Mutations in a minibinder against an MmcQ/YjbR family DNA-binding protein

The target is an MmcQ/YjbR family DNA-binding protein from Prevotellaceae.

Target sequence: MNIEELRAYCLSLETVEEKFPFAKIKGGESVLVFYVCNHIFAMVDLDDSDIVNIKCQPERIVDLREHCEWAGKASHMNNKYWLGMRLSGVPDDTAKELISNSYSIVKEKYRKKKR

Starting minibinder sequence: MTDSERKKLTFKLMAKILADNPGEISEKAEIYKKDPSDENFDKFFYWLMDFIKERIQGITDDELLKKSGQYTGEDDFFTILEDKYLN

In silico complex, binder last:
Amino acid sequence: MNIEELRAYCLSLETVEEKFPFAKIKGGESVLVFYVCNHIFAMVDLDDSDIVNIKCQPERIVDLREHCEWAGKASHMNNKYWLGMRLSGVPDDTAKELISNSYSIVKEKYRKKKR
Amino acid sequence: MTDSERKKLTFKLMAKILADNPGEISEKAEIYKKDPSDENFDKFFYWLMDFIKERIQGITDDELLKKSGQYTGEDDFFTILEDKYLN
């Protein structure tokens, strides 16, 4: 998967917003973020665009890093809850599933709080 | 220092600013939480970025290293924001 395919898939999900939240902060200008329910579910630094940060279940993150060469550390994020996914190494269907998993974790958490 | 290292320290310093300023940030976050909408979220986040920018702009690499090094927490910027202020 390349960066344009990542962007297209994230935006295909319901009510996703794409932002550069750190545009006014030196060192953060290239950070692209995808939001659902006003909470981040995917992040990529365009200056290091092969690594995408996605939220994931902590036990699944441990398993993925142990078994998959494309699964690594998240940049700038808490590595207990965030997986660094290498776009050039991850199978396309796996990447889409992991992005959708992140979206669902965030959407479910913050939709429930509105009840 | 490399650009990559500077970015890492900048994100660490942003996390520190969130951790060190609970009164001011909570006040603004509560305004959003009392009337949550996309517009009110954008107002809160725009204010927060200006708040951070005021504390980072013009900082030298030596100041960045010193100030970010004072942060002893494990949590990143978004974890602090979500768990402490938007909870």

All structures and effects described here are computed predictions, and none has been confirmed by experiment.

Introducing F78L into the binder lowers its predicted affinity for the target. In the starting design, F78 in helix 5 rests against target F22, I40 and M77. Leucine keeps target M77 and picks up W82, but loses F22 and I40, while binder F11 parts from target M43. Leucine is also hydrophobic, so this patch probably needs the breadth of an aromatic ring as well. The starting design remains the best design so far.

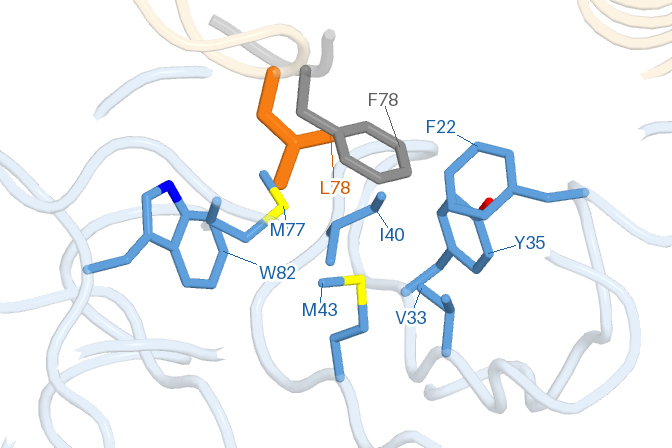
F78L, with the old side chain in gray, the new one in orange and target residues, including F22, I40, M77 and W82, in blue. Each close-up shows one of several predicted models, with close polar atoms joined by dashes; the description keeps to bonds found in a majority of the models.

The predicted outcome of M14E is a greatly destabilized complex. Binder M14, in helix 1, lies against target F22 and I25, whereas the glutamate variant cannot be placed reliably on the target. A likely cause is the cost of pulling a charge out of water between two nonpolar side chains.

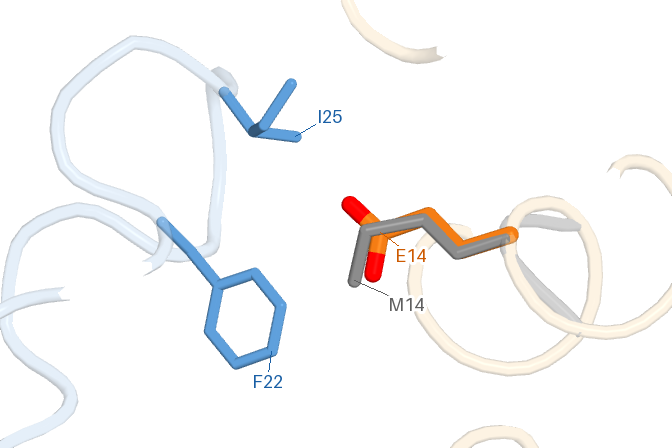
M14E, laid onto the earlier design's pose, beside target F22 and I25.

E82N is predicted to render the binder far less potent at binding the target than the best design so far. Binder E82, in helix 5, both touches target H39 and hydrogen bonds to it. Asparagine stays against the histidine but loses that bond. New backbone hydrogen bonds, from binder N82 to target Y110 and from binder N87 to target K113, do not appear to compensate, and target M43 switches from binder F11 to F78. The bond to H39 seems to matter more than simple contact.

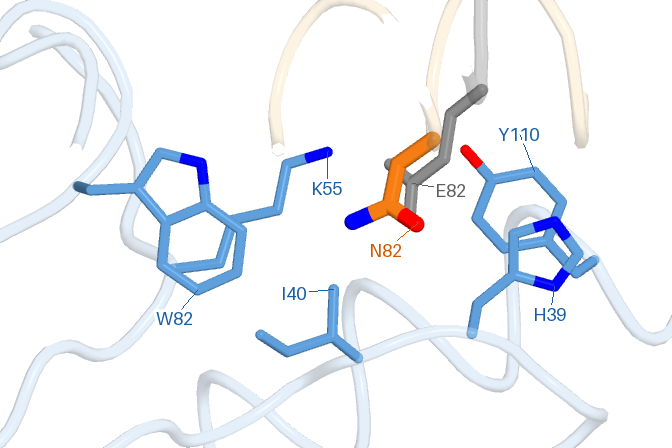
E82N, with target H39, I40 and Y110 nearby.

For the F11W variant, the computed binding affinity declines. Binder F11, in helix 1, nestles among target F22, V31, M43 and H76, and tryptophan keeps only F22 and H76. Its neighbours rearrange too: binder D76 and F78 gain contact with target H76, but binder M14 leaves target F22 and D76 loses its hydrogen bond to the backbone of target N78. The larger ring probably fits this hollow poorly and disturbs the packing around it.

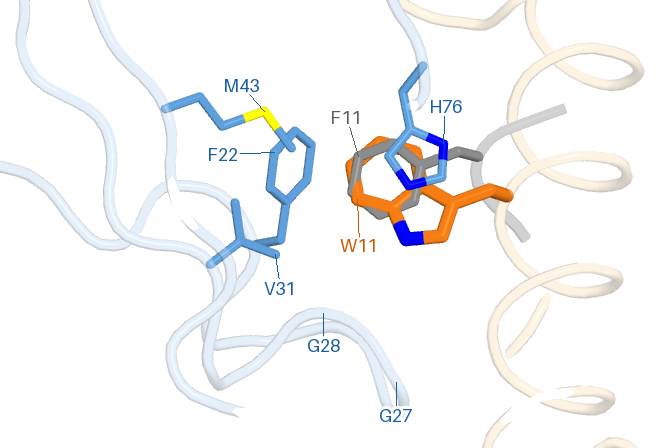
F11W among target F22, V31, M43 and H76.

Introducing K7E sharply lowers the binder's predicted affinity. Binder K7, in helix 1, forms salt bridges with target D45 and D47, hydrogen bonds to S30 and lies against G27. With glutamate there, no dependable bound arrangement emerges. Reversing the charge presumably turns attraction to the two aspartates into repulsion.

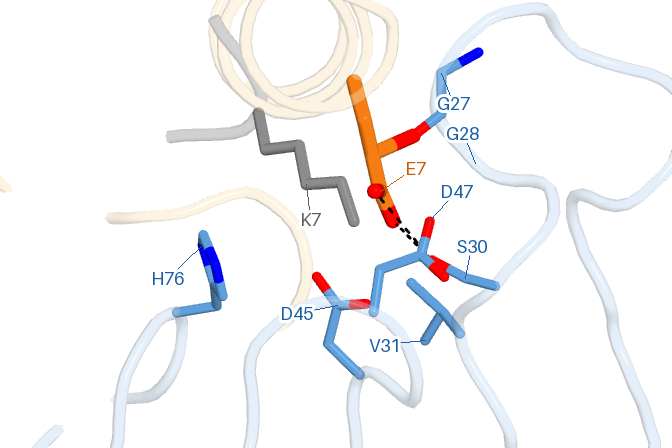
K7E, with target G27, S30, D45 and D47.

The modelled outcome of E82L is a much less stable complex. Leucine cannot make the hydrogen bond that binder E82 offers target H39, and the variant's position on the target becomes uncertain. Together with the asparagine result, this suggests that the site depends on a well-placed polar group, which hydrophobic bulk cannot replace.

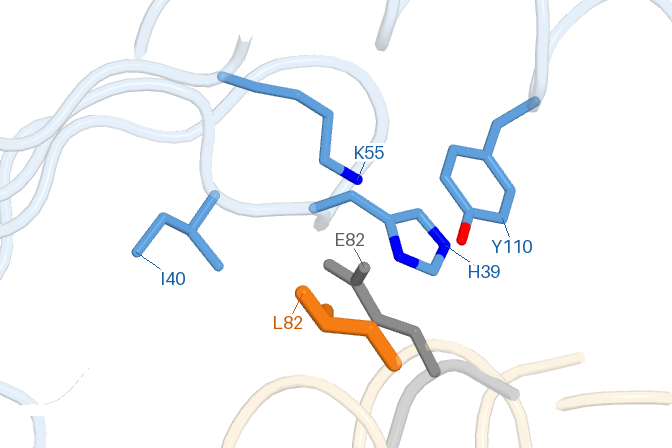
E82L, superimposed on the earlier design's pose, near target H39, I40, K55 and Y110.

F78R is expected to make the binder far less potent at binding the target. The mutation removes the ring that covers target F22, I40 and M77, and the prediction no longer settles on a trustworthy binding mode. Arginine is large, but its charged tip is probably unwelcome on such a nonpolar surface.

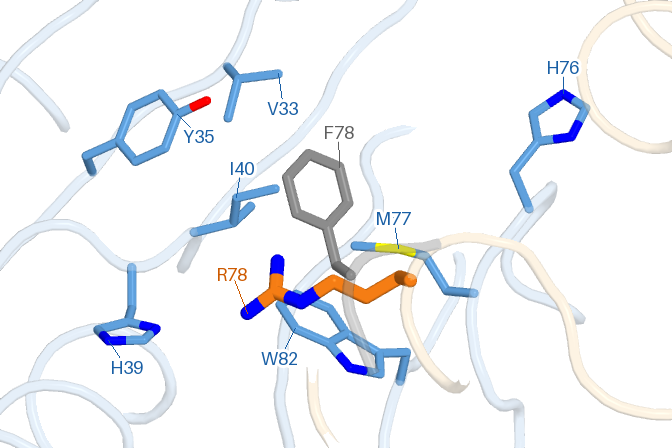
F78R, with target residues including Y35, I40, M77 and W82.

For the E82R variant, the predicted affinity declines. Arginine gives up the glutamate's contacts with target H39 and brings a positive charge close to target K55 and K109. Binder F11 also loses target M43. The missing hydrogen bond and the repulsion could both contribute, but the contacts do not explain why reversing the charge costs less than asparagine or leucine does.

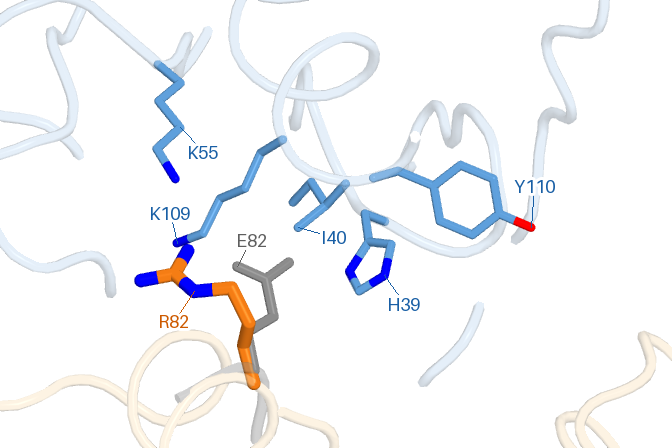
E82R, with target H39, K55 and K109.

Introducing F78A into the binder greatly lowers its computed affinity. Of the phenylalanine's partners on the target, alanine retains M77 but reaches neither F22 nor I40, and binder M14 loses touch with target I25. Alanine fares worse than leucine, which fits the idea that this position must fill a sizeable hydrophobic space.

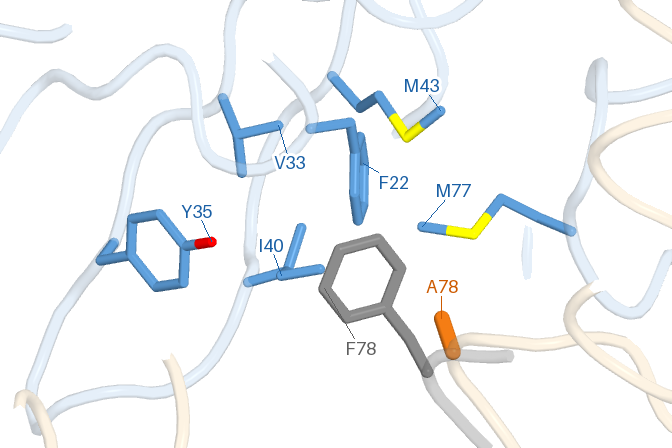
F78A, facing target F22, I40, M43 and M77.

The predicted outcome of D50S is a complex of about the same stability. Binder D50, in helix 3, forms a salt bridge with target K24, and serine replaces it with a hydrogen bond to the same lysine. A neutral polar partner appears to be enough here. With no clear gain, the mutation is not carried forward.

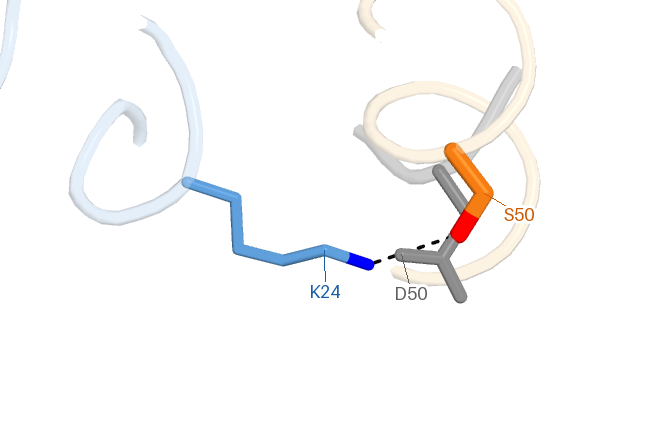
D50S beside target K24.

F11D is predicted to leave the binder much less potent at binding than the best design so far. A short, charged side chain replaces the ring that sits among target F22, V31, M43 and H76, and the variant finds no convincing placement. Aspartate would probably leave this largely nonpolar hollow underfilled while burying a charge in it.

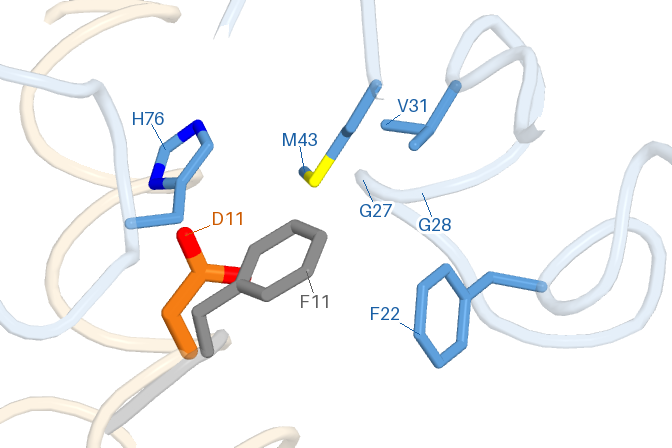
F11D, laid onto the earlier design's pose, among target F22, V31, M43 and H76.

For the L86Y variant, the modelled affinity declines. Binder L86, in helix 5, leans on target H39, and tyrosine does the same. The differences lie elsewhere: target M43 trades binder F11 for F78, binder E82 gains a hydrogen bond to target Y110, and binder D38 is no longer close to the like-charged target E17. Several of these changes look helpful, so the contacts do not account for the decline.

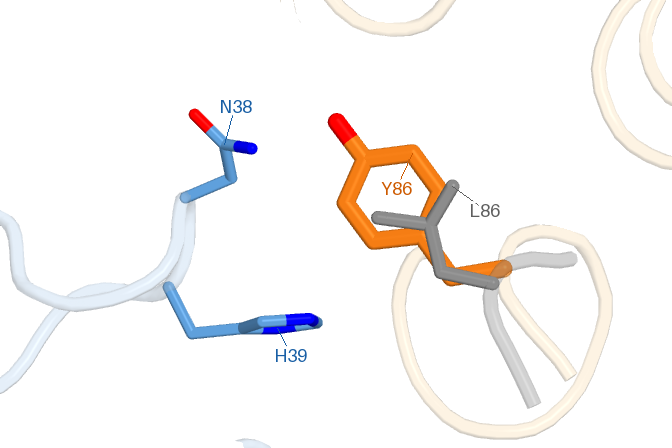
L86Y next to target N38 and H39.

Introducing D42L lowers the binder's predicted affinity for the target. Binder D42, in helix 3, pairs with target K19 in a salt bridge, whereas leucine makes no lasting contact with the target. The mutation appears to give up a useful charge pair and gain no packing in return.

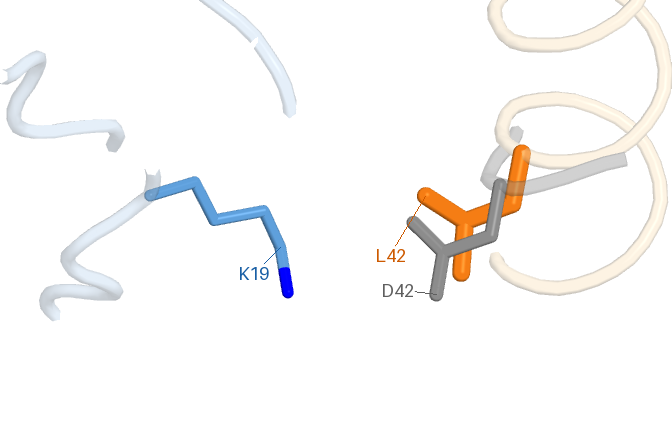
D42L, with target K19.

The computed outcome of F11E is a strongly destabilized complex. As with aspartate, the ring that meets target F22, V31, M43 and H76 is gone, and no reliable bound structure results. The extra length of glutamate brings no rescue, which suggests that an acidic group is a poor match for this hollow at either length.

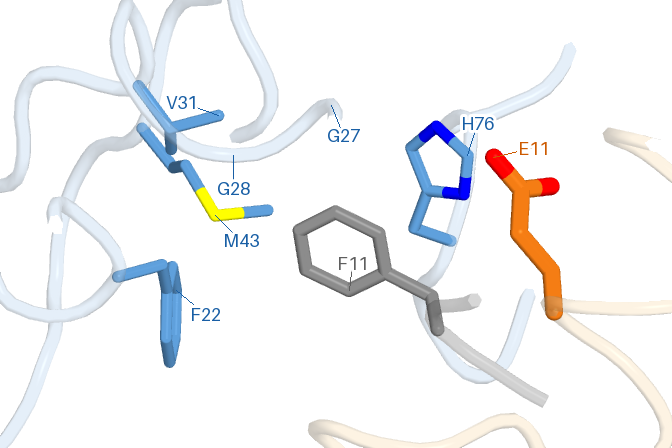
F11E, overlaid on the earlier design's pose, with target F22, V31, M43 and H76.

E30K is predicted to render the binder more potent at binding the target. Position 30 lies in binder helix 2, and neither glutamate nor lysine makes a persistent contact with the target, so the contacts do not explain the gain. An effect on the binder's own fold or overall charge is possible. E30K is kept, and this variant becomes the best design so far.

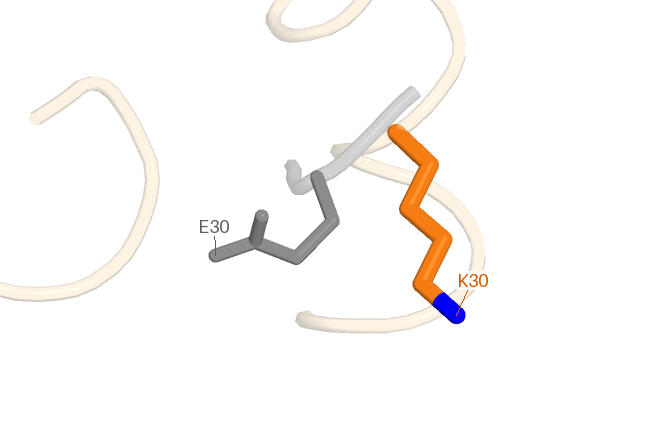
E30K on the binder, with no target residue close enough to be drawn.

For the K53L variant, made on the E30K design, the predicted affinity declines. Binder K53, in helix 3, lies along target K24, while leucine contacts target I25 instead. The new hydrophobic contact does not seem to repay the loss of the old one. Lysine may suit this spot because its long chain can pack while its charged end stays in water. K53 is retained.

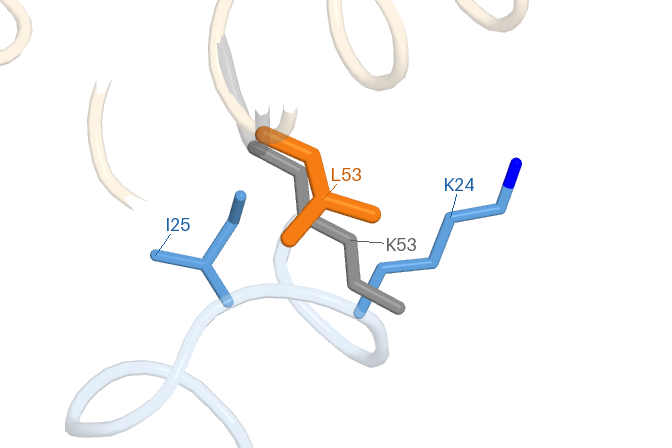
K53L beside target K24 and I25.

Introducing R6F into the E30K design raises its predicted affinity. Binder R6, in helix 1, has no regular partner on the target, but phenylalanine settles against the target loop at K26 and G27. The added packing, perhaps helped by removing a positive charge near target K26, appears to outweigh the loss of the hydrogen bond from binder K7 to target S30. R6F+E30K is now the best design so far.

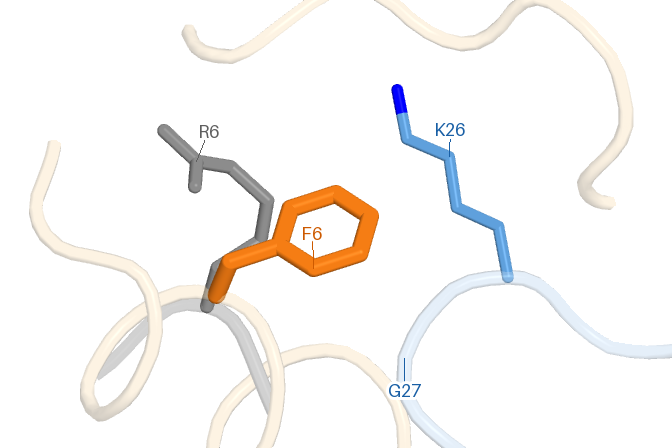
R6F, with target K26 and G27.

The predicted outcome of F45M, added to R6F+E30K, is a more stable complex. Binder F45, in helix 3, rests on target P21, whereas methionine has no consistent target contact of its own. Around it, binder F41 gains contact with target Y35, binder M49 with target P21, and binder K53 with target K24. In exchange, binder F11 loses target V31 and M43, and binder M14 loses target I25. The slimmer, flexible side chain may let helix 3 seat better, although these mixed changes leave the cause uncertain. F45M is kept.

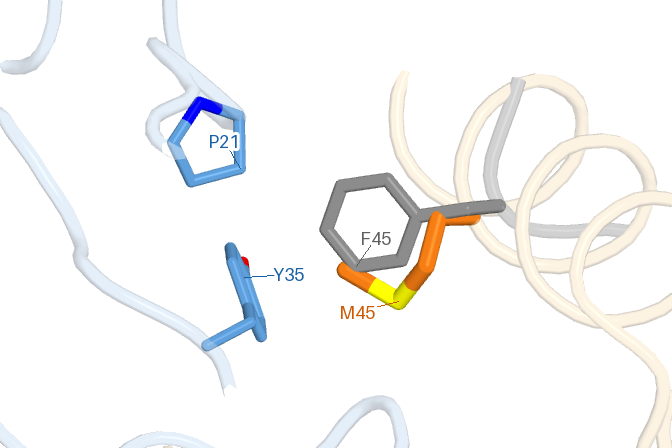
F45M near target P21 and Y35.

The best design overall is R6F+E30K+F45M. It is predicted to bind far better than the starting design, and its interface is modelled with confidence.

Final sequence: MTDSEFKKLTFKLMAKILADNPGEISEKAKIYKKDPSDENFDKFMYWLMDFIKERIQGITDDELLKKSGQYTGEDDFFTILEDKYLN

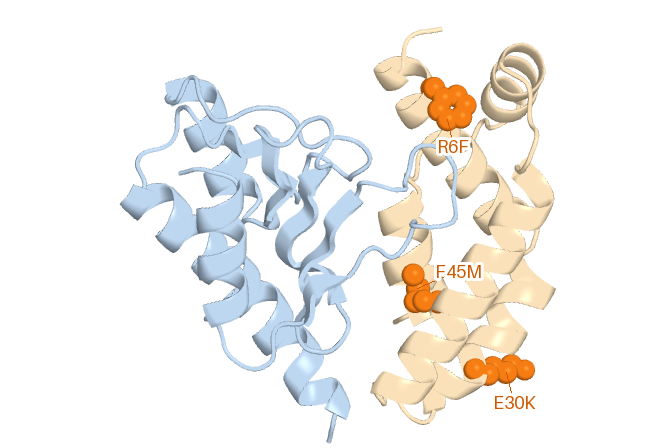
The whole final complex, with the target in pale blue, the binder in pale orange and the side chains changed by R6F+E30K+F45M as orange spheres.

Against this target, the predictions favor a hydrophobic core built around target F22, which binder F11, M14, M49, F77 and F78 all touch in the final design. Phenylalanine is the best residue tried at binder positions 11 and 78: a larger ring at 11 and smaller side chains at 78 both do worse. The charged replacements tried at 11, 14 and 78 are all very costly, so these positions are best kept nonpolar.

Around that core, the predictions favor matched polar partners: binder K7 for target D45 and D47, binder D42 for target K19, and binder E82 for target H39. Binder position 50 accepts either aspartate or serine, while lysine is preferred to leucine at 53 and leucine to tyrosine at 86. The modelled gains come from phenylalanine at 6, which reaches the target's K26 and G27, and from lysine at 30 and methionine at 45, which seem to act indirectly. The main things to avoid are charge in the core, resizing its key rings, reversing the charge at binder position 7, and replacing the acidic side chains at binder positions 42 and 82.